Mutating a minibinder against an archaeal Aha1-like protein

The target is an Activator of Hsp90 ATPase homologue 1/2-like C-terminal domain-containing protein from Candidatus Methanofastidiosa, and the sequence used here may be a single domain of it. Its binding site combines helices and loops, with aromatic side chains set among charged ones.

Target sequence: MNTLDHPPKKKRGEKLELKFRTLKQKVIIPADPDEVYEAFIDGKKHSEATGGKATSDPKVGGKFTAWDGYIFGKHVGLEKGNKIVQEWSTTEWPKGYPPSIFELRFKKIDGGTEIEMIHSKVPEEQAEDYDVGWKEHYWKPMKKYFKNKK

Starting minibinder, 69 residues: VFHLHPSESEEGEEEEASEEIRRLMALFRFFYRRLRRAMRRGDRAAAVRLYRILMRLYRQLMALLARQQ

In silico complex, binder last:
């Protein structure tokens, strides 16, 4: 009788099995693609645009932080003005989960830049918080930041 | 004490300050939920980092509120 077979590893402080979600968002920022790109890659500009302290070593393999170290990771793909790919985690990352993958693609459009965000391998229990967090704490303040610069 | 009607310039400044207060409150709630989650799972290092963020946000909020008095 195998009705007592239990999934292994019940005591790790995570769900019994790893569950992921992919977040996809598009937003228009009223600035040139290079300016929007630099707002993520340059630690000082990132800090100014969001209001949270950020640091960045702006090269592939370079480490970054955001929000006073709450967010951290490393750059794994950089194409100036076109694309950013990062391994992305937080200080509350559930045990046993790998870093998420955070990707931004920048497209020049009339009136500014369209950002396509794909944030994959997000732990399921945190996904809604980050989906809201990108909208409220990144896109919204960035739109305001760049409108005030015009 | 009489209350004078605010001008459009003063209304714009009060509205901007109120907007920033609401944003700081939303940020505070966001990180507070995370602090509670870290504490429930016993993640002391994450809790300490989150607490520092919350204290900075609190000080910023208090400073902004004091300027409005």
């Amino acid at each position: 009788m195998n009705t007592l077979d239990h999934p292994p590893k019940k005591k790790r402080g995570e769900k019994l099995e790893l569950k992921f979600r992919t977040l996809k968002q598009k937003v228009i920022i009223p600035a040139d693609p290079d300016e929007v790109y630099e707002a993520f890659i340059d630690g000082k500009k990132h800090s100014e645009a969001t209001g949270g302290k950020a640091t960045s070593d702006p090269k592939v393999g370079g480490k970054f932080t955001a929000w006073d170290g709450y967010i951290f990771g490393k750059h794994v793909g950089l194409e100036k003005g076109n694309k950013i790919v990062q391994e992305w985690s937080t200080t509350e990352w559930p045990k046993g989960y790998p870093p998420s993958i955070f990707e931004l693609r920048f497209k020049k459009i009339d009136g500014g830049t369209e950002i396509e965000m794909i944030h994959s391998k997000v732990p399921e229990e945190q996904a809604e918080d980050y989906d809201v967090g990108w909208k409220e704490h990144y896109w919204k303040p960035m739109k305001k930041y760049f409108k005030n610069k015009k | 004490v009489f209350h004078l009607h605010p001008s459009e310039s003063e209304e714009g400044e009060e509205e901007e300050a109120s907007e920033e207060i609401r944003r700081l409150m939303a940020l505070f709630r966001f990180f507070y939920r995370r602090l509670r989650r870290a504490m429930r799972r016993g993640d002391r290092a994450a809790a300490v980092r989150l607490y520092r963020i919350l204290m900075r946000l609190y000080r910023q909020l208090m400073a902004l509120l004091a300027r409005q008095q």

All structures and binding effects described here are predicted by computation, not measured.

At the start, the binder's first helix lays Leu27 against the target's Trp67 and His137, and Phe31 against its Trp67 and Tyr70. The binder's Arg34 and Arg37 form salt bridges with the target's Glu92 and Asp129. From the second helix, Leu50 rests on the target's Tyr70, while Ile53 and Arg56 meet its Asp68. Every mutation is in the binder, and each design is built on and compared with the running best, initially the starting sequence.

1. Phe31→Val. The predicted effect is negative. The original ring packs against the target's Trp67 and Tyr70, whereas the valine design has no reliable pose. A short, branched side chain probably cannot cover these aromatic residues as the ring does.

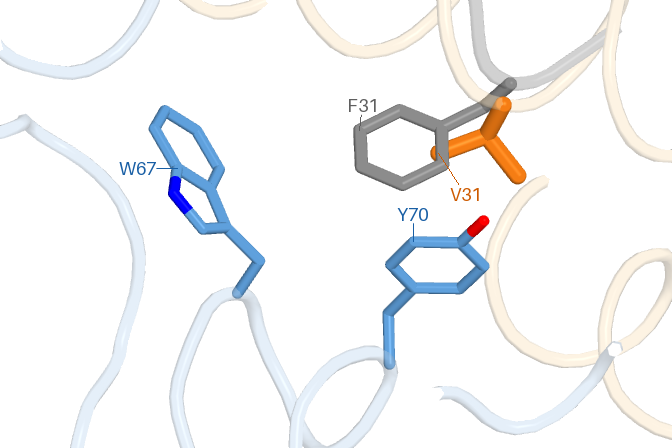
Phe31→Val beside the target's Trp67 and Tyr70, with the old side chain gray, the new one orange and target residues blue. In every panel, a dashed line is a polar contact in that particular model; the text follows the consensus of the predictions, so the two can differ.

2. Phe30→Thr also has a negative predicted effect. Phe30 only brushes the target's Tyr70, Asp129 and His137, yet with threonine the binder cannot be placed with confidence. The ring may matter more than its light contacts suggest.

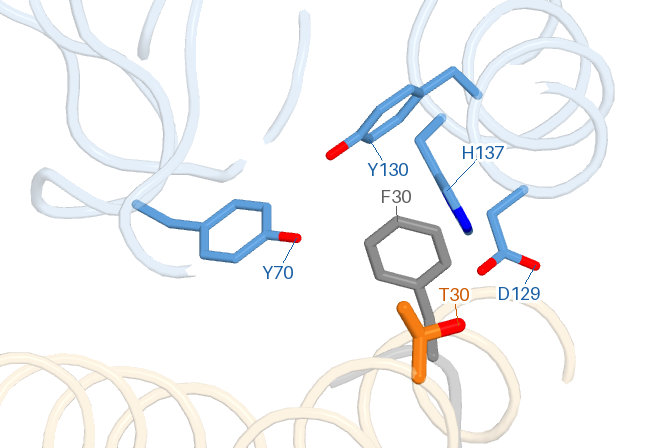
Phe30→Thr with the target's Tyr70, Asp129, Tyr130 and His137.

3. For Phe31→Val + Arg34→Phe, the predicted effect is negative. Besides its salt bridges, the original Arg34 hydrogen-bonds to the target's Tyr70. The variant's pose is uncertain, but Val31 does that alone, so we learn only that a ring at 34 does not compensate.

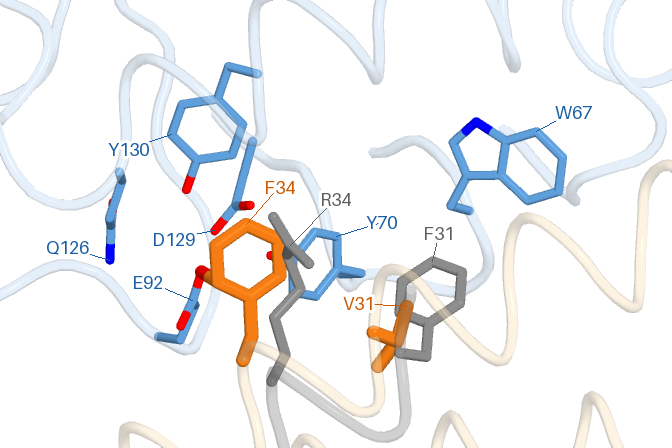
Phe31→Val + Arg34→Phe near the target's Trp67, Tyr70, Glu92 and Asp129.

4. Phe30→Ile gives a negative predicted effect. Again no dependable pose emerges. Isoleucine is hydrophobic, so threonine's polarity is unlikely to be the whole explanation for design 2. Both residues lack a flat ring, and both branch at the beta carbon, which helices tend to disfavor.

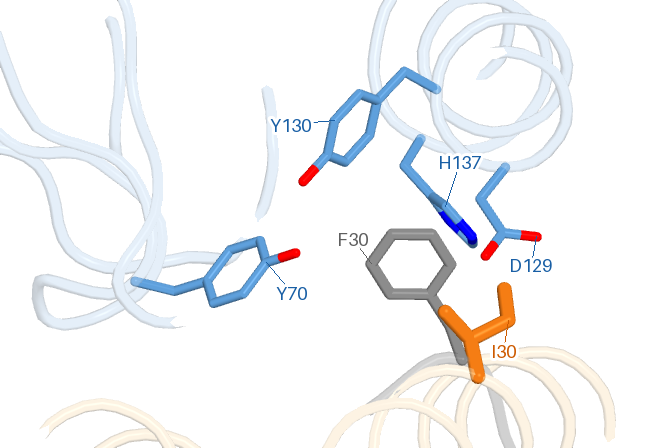
Phe30→Ile, superimposed on the earlier design's pose, with the target's Tyr70, Asp129, Tyr130 and His137.

5. With Ala46→Leu, the predicted effect is neutral. The alanine, on the second helix, grazes the target's Thr91, and leucine packs against both Thr91 and Glu92. Other contacts appear too, but the binder's Arg34 stops packing on the target's Tyr70 and Asp129. Gains and losses may cancel, and the mutation is not kept.

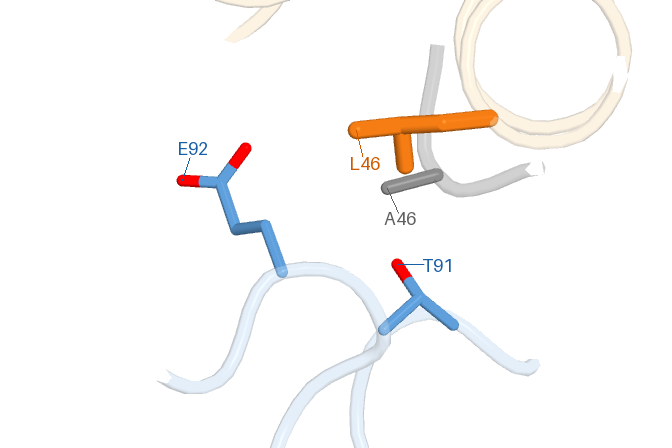
Ala46→Leu beside the target's Thr91 and Glu92.

6. Arg23→Phe + Phe30→Ser comes out negative in the prediction. Arg23 originally makes only glancing contact with the target's Thr50 and Trp67, and the variant has no trustworthy pose. Losing the ring at 30 could explain this, as in designs 2 and 4, so Phe23 cannot be judged separately.

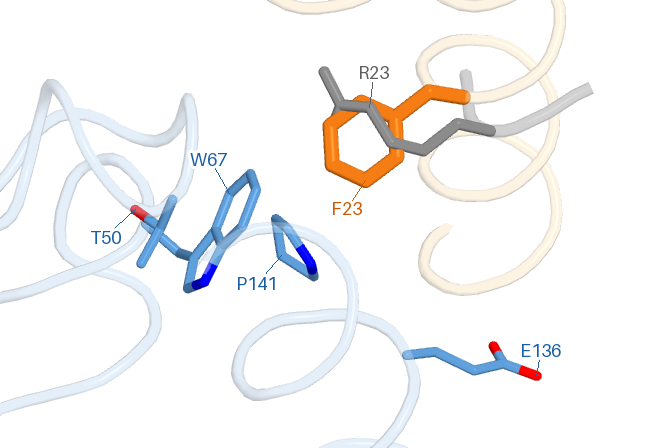
Arg23→Phe with the target's Thr50, Trp67, Glu136 and Pro141.

7. The predicted effect of Phe31→Ile is negative. Although larger than valine, isoleucine likewise leaves the binder's placement unresolved. Hydrophobicity alone seems insufficient to hold this pose against the target's Trp67 and Tyr70.

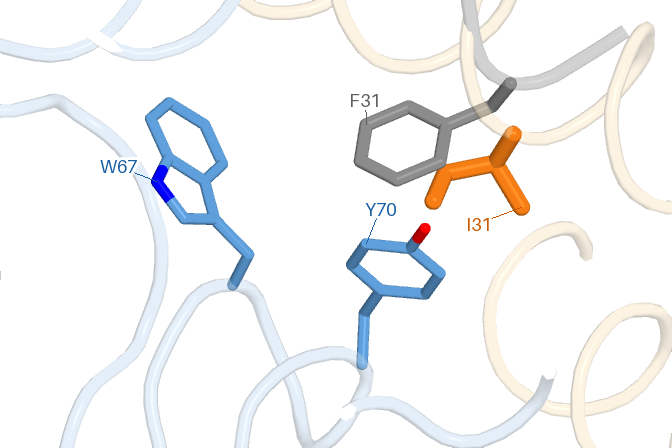
Phe31→Ile next to the target's Trp67 and Tyr70.

8. Arg41→Tyr + Ile53→Thr makes little predicted difference. Arg41 skims the target's Thr91 and Glu92, and tyrosine finds no lasting contact. Threonine trades Ile53's packing on the target's Asp68 for a light touch on Trp67 and Asp68, and the pose shifts. The binder seems able to accommodate the pair, but neither is carried forward.

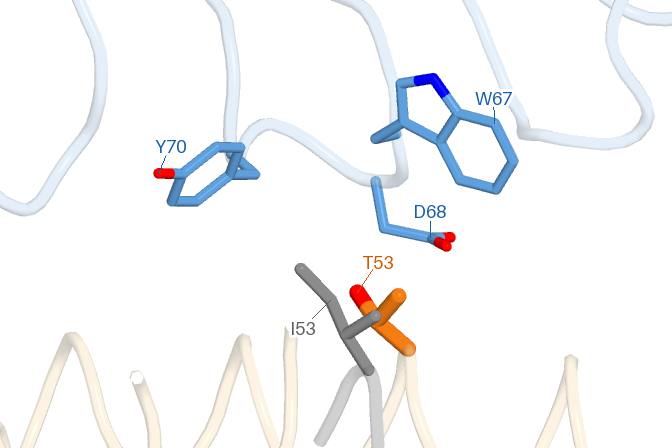
Ile53→Thr with the target's Trp67, Asp68 and Tyr70.

9. Arg34→His is about neutral in its predicted effect. Histidine still packs on the target's Glu92, but gives up arginine's salt bridges and its hydrogen bond to Tyr70. The binder's Arg37 also loses its bridge to Glu92, while its Gln60 gains a hydrogen bond to the backbone of the target's Gly51. Arginine stays, though its charge appears dispensable here.

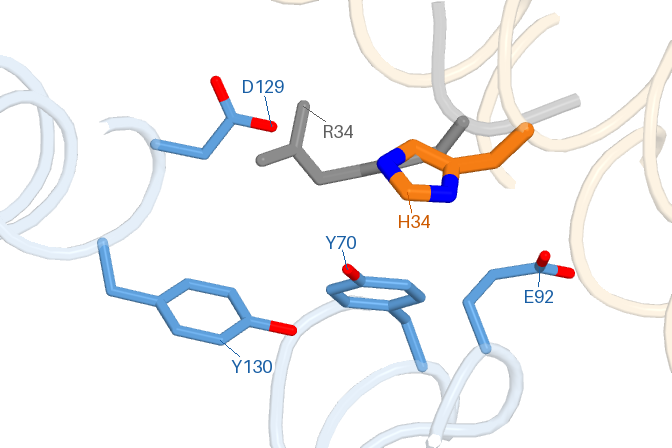
Arg34→His among the target's Tyr70, Glu92, Asp129 and Tyr130.

10. Arg34→Asn + Arg41→Trp has a negative predicted effect. No convincing pose remains in which to examine contacts. Both positions have tolerated other replacements, so the cause could be the short asparagine, the bulky tryptophan or the removal of both positive charges near the target's Glu92.

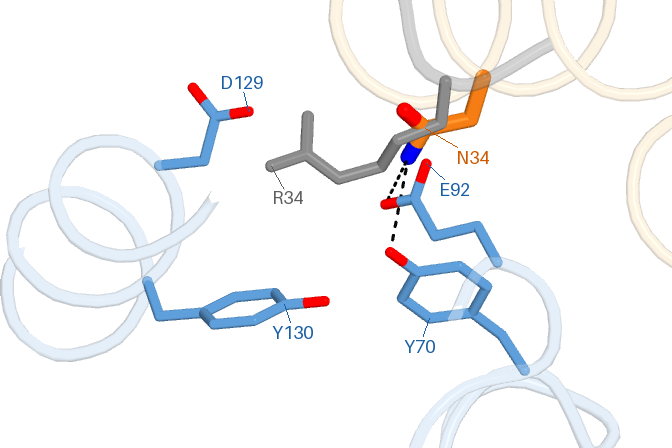
Arg34→Asn with the target's Tyr70, Glu92, Asp129 and Tyr130.

11. For Ile21→Ala, the prediction is essentially unchanged. Neither side chain touches the target consistently, which probably explains the indifference. The binder's Phe30 now packs on the target's His137, without an overall gain, and the starting sequence remains the running best.

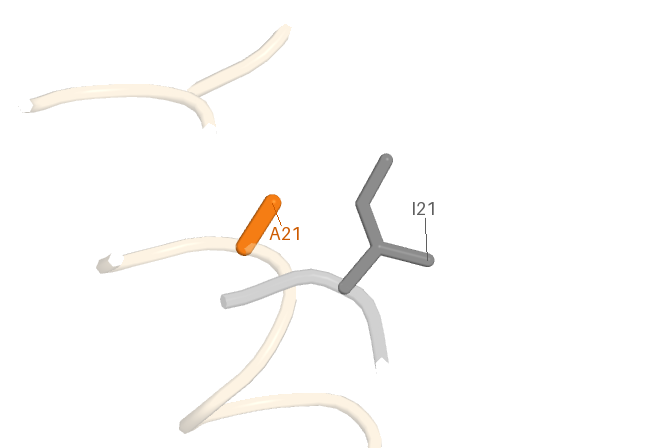
Ile21→Ala, with no target residue near enough to draw.

12. Phe31→Leu + Arg34→Val has a roughly neutral predicted effect. The binder adopts a different pose, in which Leu31 has no stable contact and Val34 packs on the target's Tyr70. An equal outcome therefore does not show that leucine can do Phe31's job in the original arrangement. The pair is not kept.

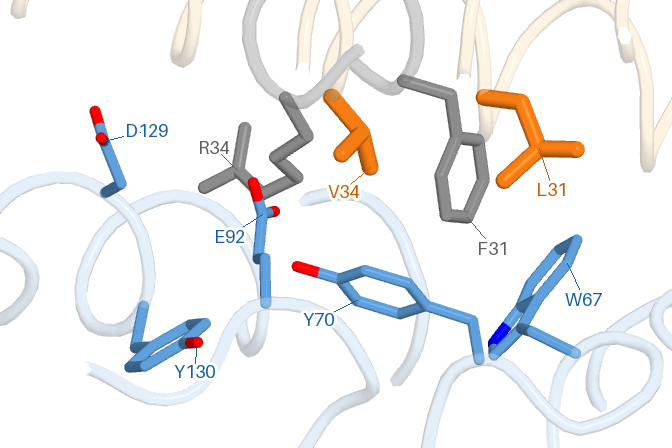
Phe31→Leu + Arg34→Val near the target's Trp67, Tyr70, Glu92 and Asp129.

13. With Leu27→Ala, the predicted effect is positive. Leucine packs against the target's Trp67 and His137, while alanine keeps only Trp67. The binder's Phe30 now packs on the target's Asp129 and His137, so the smaller residue may let the helix settle more comfortably. This design becomes the running best.

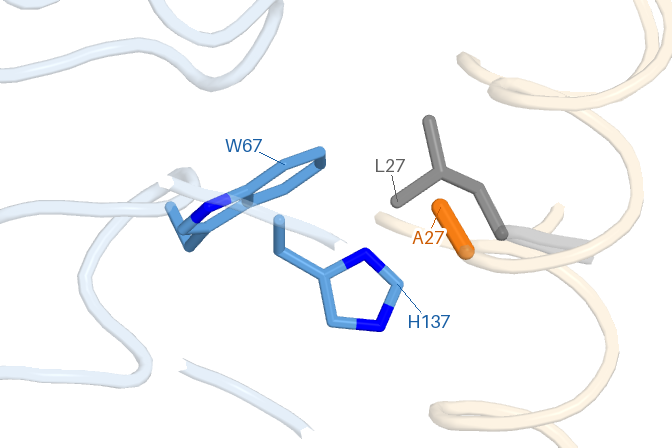
Leu27→Ala with the target's Trp67 and His137.

14. Leu50→Lys + Arg56→Lys gives a strongly negative predicted effect. Lys50 retains packing on the target's Tyr70 and adds a salt bridge to Glu92. Lys56, however, loses arginine's salt bridge to the target's Asp68 and its hydrogen bond to the Gly51 backbone. The pose shifts, and the binder's Ile53 leaves Asp68. Arginine's broad guanidinium group may anchor this helix better than lysine's amine, but neither mutation is tested alone.

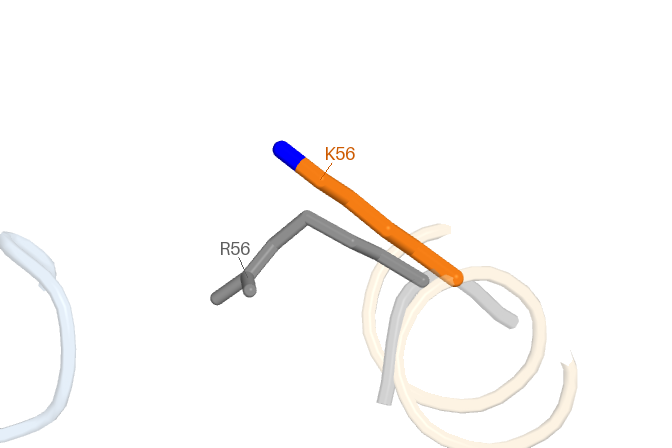
Arg56→Lys, with the earlier binder superimposed on the new pose and no target residue near enough to draw.

15. For Ala26→Arg + Phe30→Trp, the predicted effect is positive. Tryptophan keeps the old ring's packing on the target's Asp129 and His137 and extends it to Gly133. Where alanine just grazes the target's His137, Arg26 packs on Lys140, despite the like charges of Lys140 and Lys144 nearby. A larger ring plausibly fits better, in keeping with the smaller residues tried at 30, but the credit belongs to the pair. Both enter the running best.

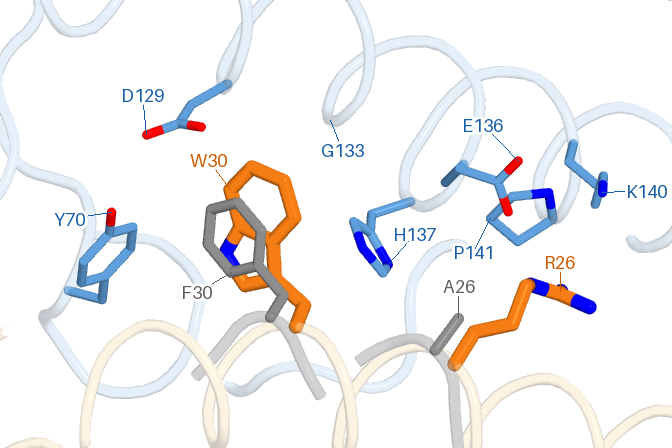
Ala26→Arg + Phe30→Trp with target residues including Asp129, Gly133, Glu136, His137 and Lys140.

16. The predicted effect of Arg34→Gln + Leu57→Thr is strongly negative. Glutamine loses the salt bridge to the target's Asp129 and only brushes its surroundings, while threonine gives up Leu57's faint contact with the target's Trp67. The binder's Arg23 and Arg26 also lose packing, although new contacts form elsewhere. Since His34 is tolerated earlier, lost charge alone is a doubtful explanation; Thr57 or the changed background may contribute.

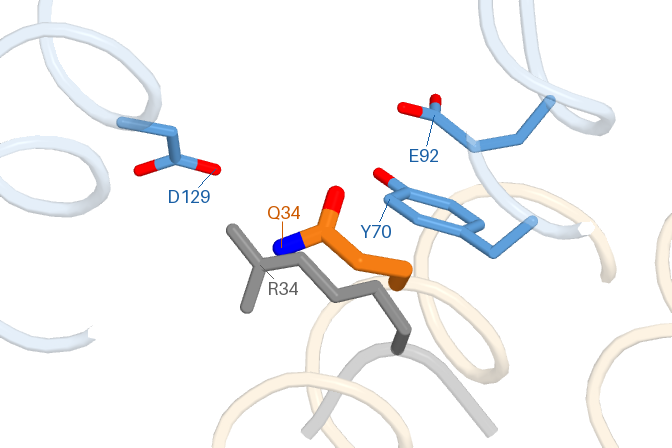
Arg34→Gln beside the target's Tyr70, Glu92 and Asp129.

17. Glu16→Arg + Arg49→Gly has a positive predicted effect. Position 16 only grazes the target's Asn148, before and after. Glycine removes Arg49's packing on the target's Thr91, and the binder's Arg23 stops packing on the target's Thr50. The contacts do not explain the gain, and neither mutation is isolated. Both are kept.

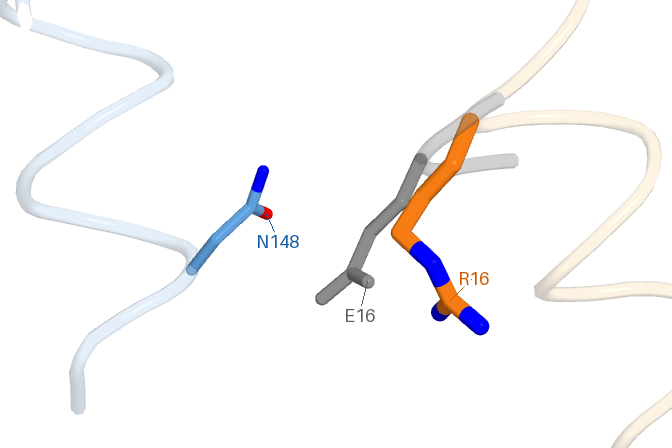
Glu16→Arg near the target's Asn148.

Design 17 is the best overall, carrying Glu16→Arg + Ala26→Arg + Leu27→Ala + Phe30→Trp + Arg49→Gly. It is predicted to be far better than the start, with a confidently modelled interface.

Final sequence: VFHLHPSESEEGEEERASEEIRRLMRAFRWFYRRLRRAMRRGDRAAAVGLYRILMRLYRQLMALLARQQ

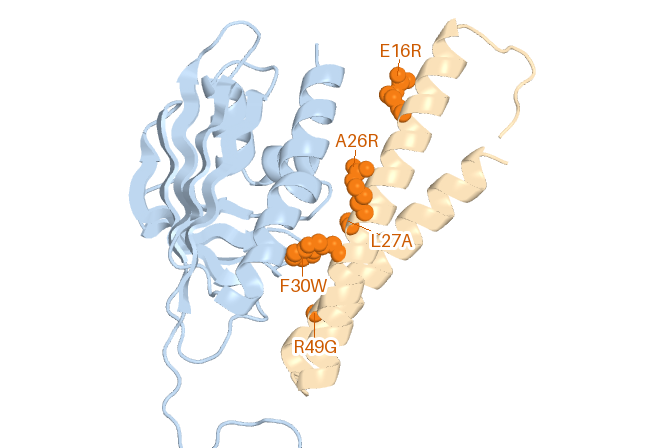
The final complex, with the target pale blue, the binder pale orange and side chains that differ from the start as orange spheres.

For this target, the predictions favor a helix with aromatic rings at binder positions 30 and 31 and a small residue at 27. In the final model, Trp30 lies against the target's Tyr70, Asp129, Tyr130 and His137, Phe31 covers Trp67 and Tyr70, and Ala27 fits against Trp67.

Around this core, the favored design pairs arginines with acidic residues. The binder's Arg26 bridges to the target's Glu136, and its Arg34 and Arg37 to Glu92 and Asp129, although position 34 accepts histidine in the starting design. On the second helix, hydrophobic Leu50 meets the target's Tyr70 and Ile53 meets Trp67 and Asp68, while Arg56 engages Asp68 and the Gly51 backbone.

The predictions argue against small or beta-branched residues at binder positions 30 and 31, and against placing lysine at both 50 and 56. They also disfavor asparagine or glutamine at 34, at least with the accompanying mutations tried here. Extra contact is not a goal in itself: Leu46 adds packing for no predicted gain, while Ala27 gives some up and improves the prediction.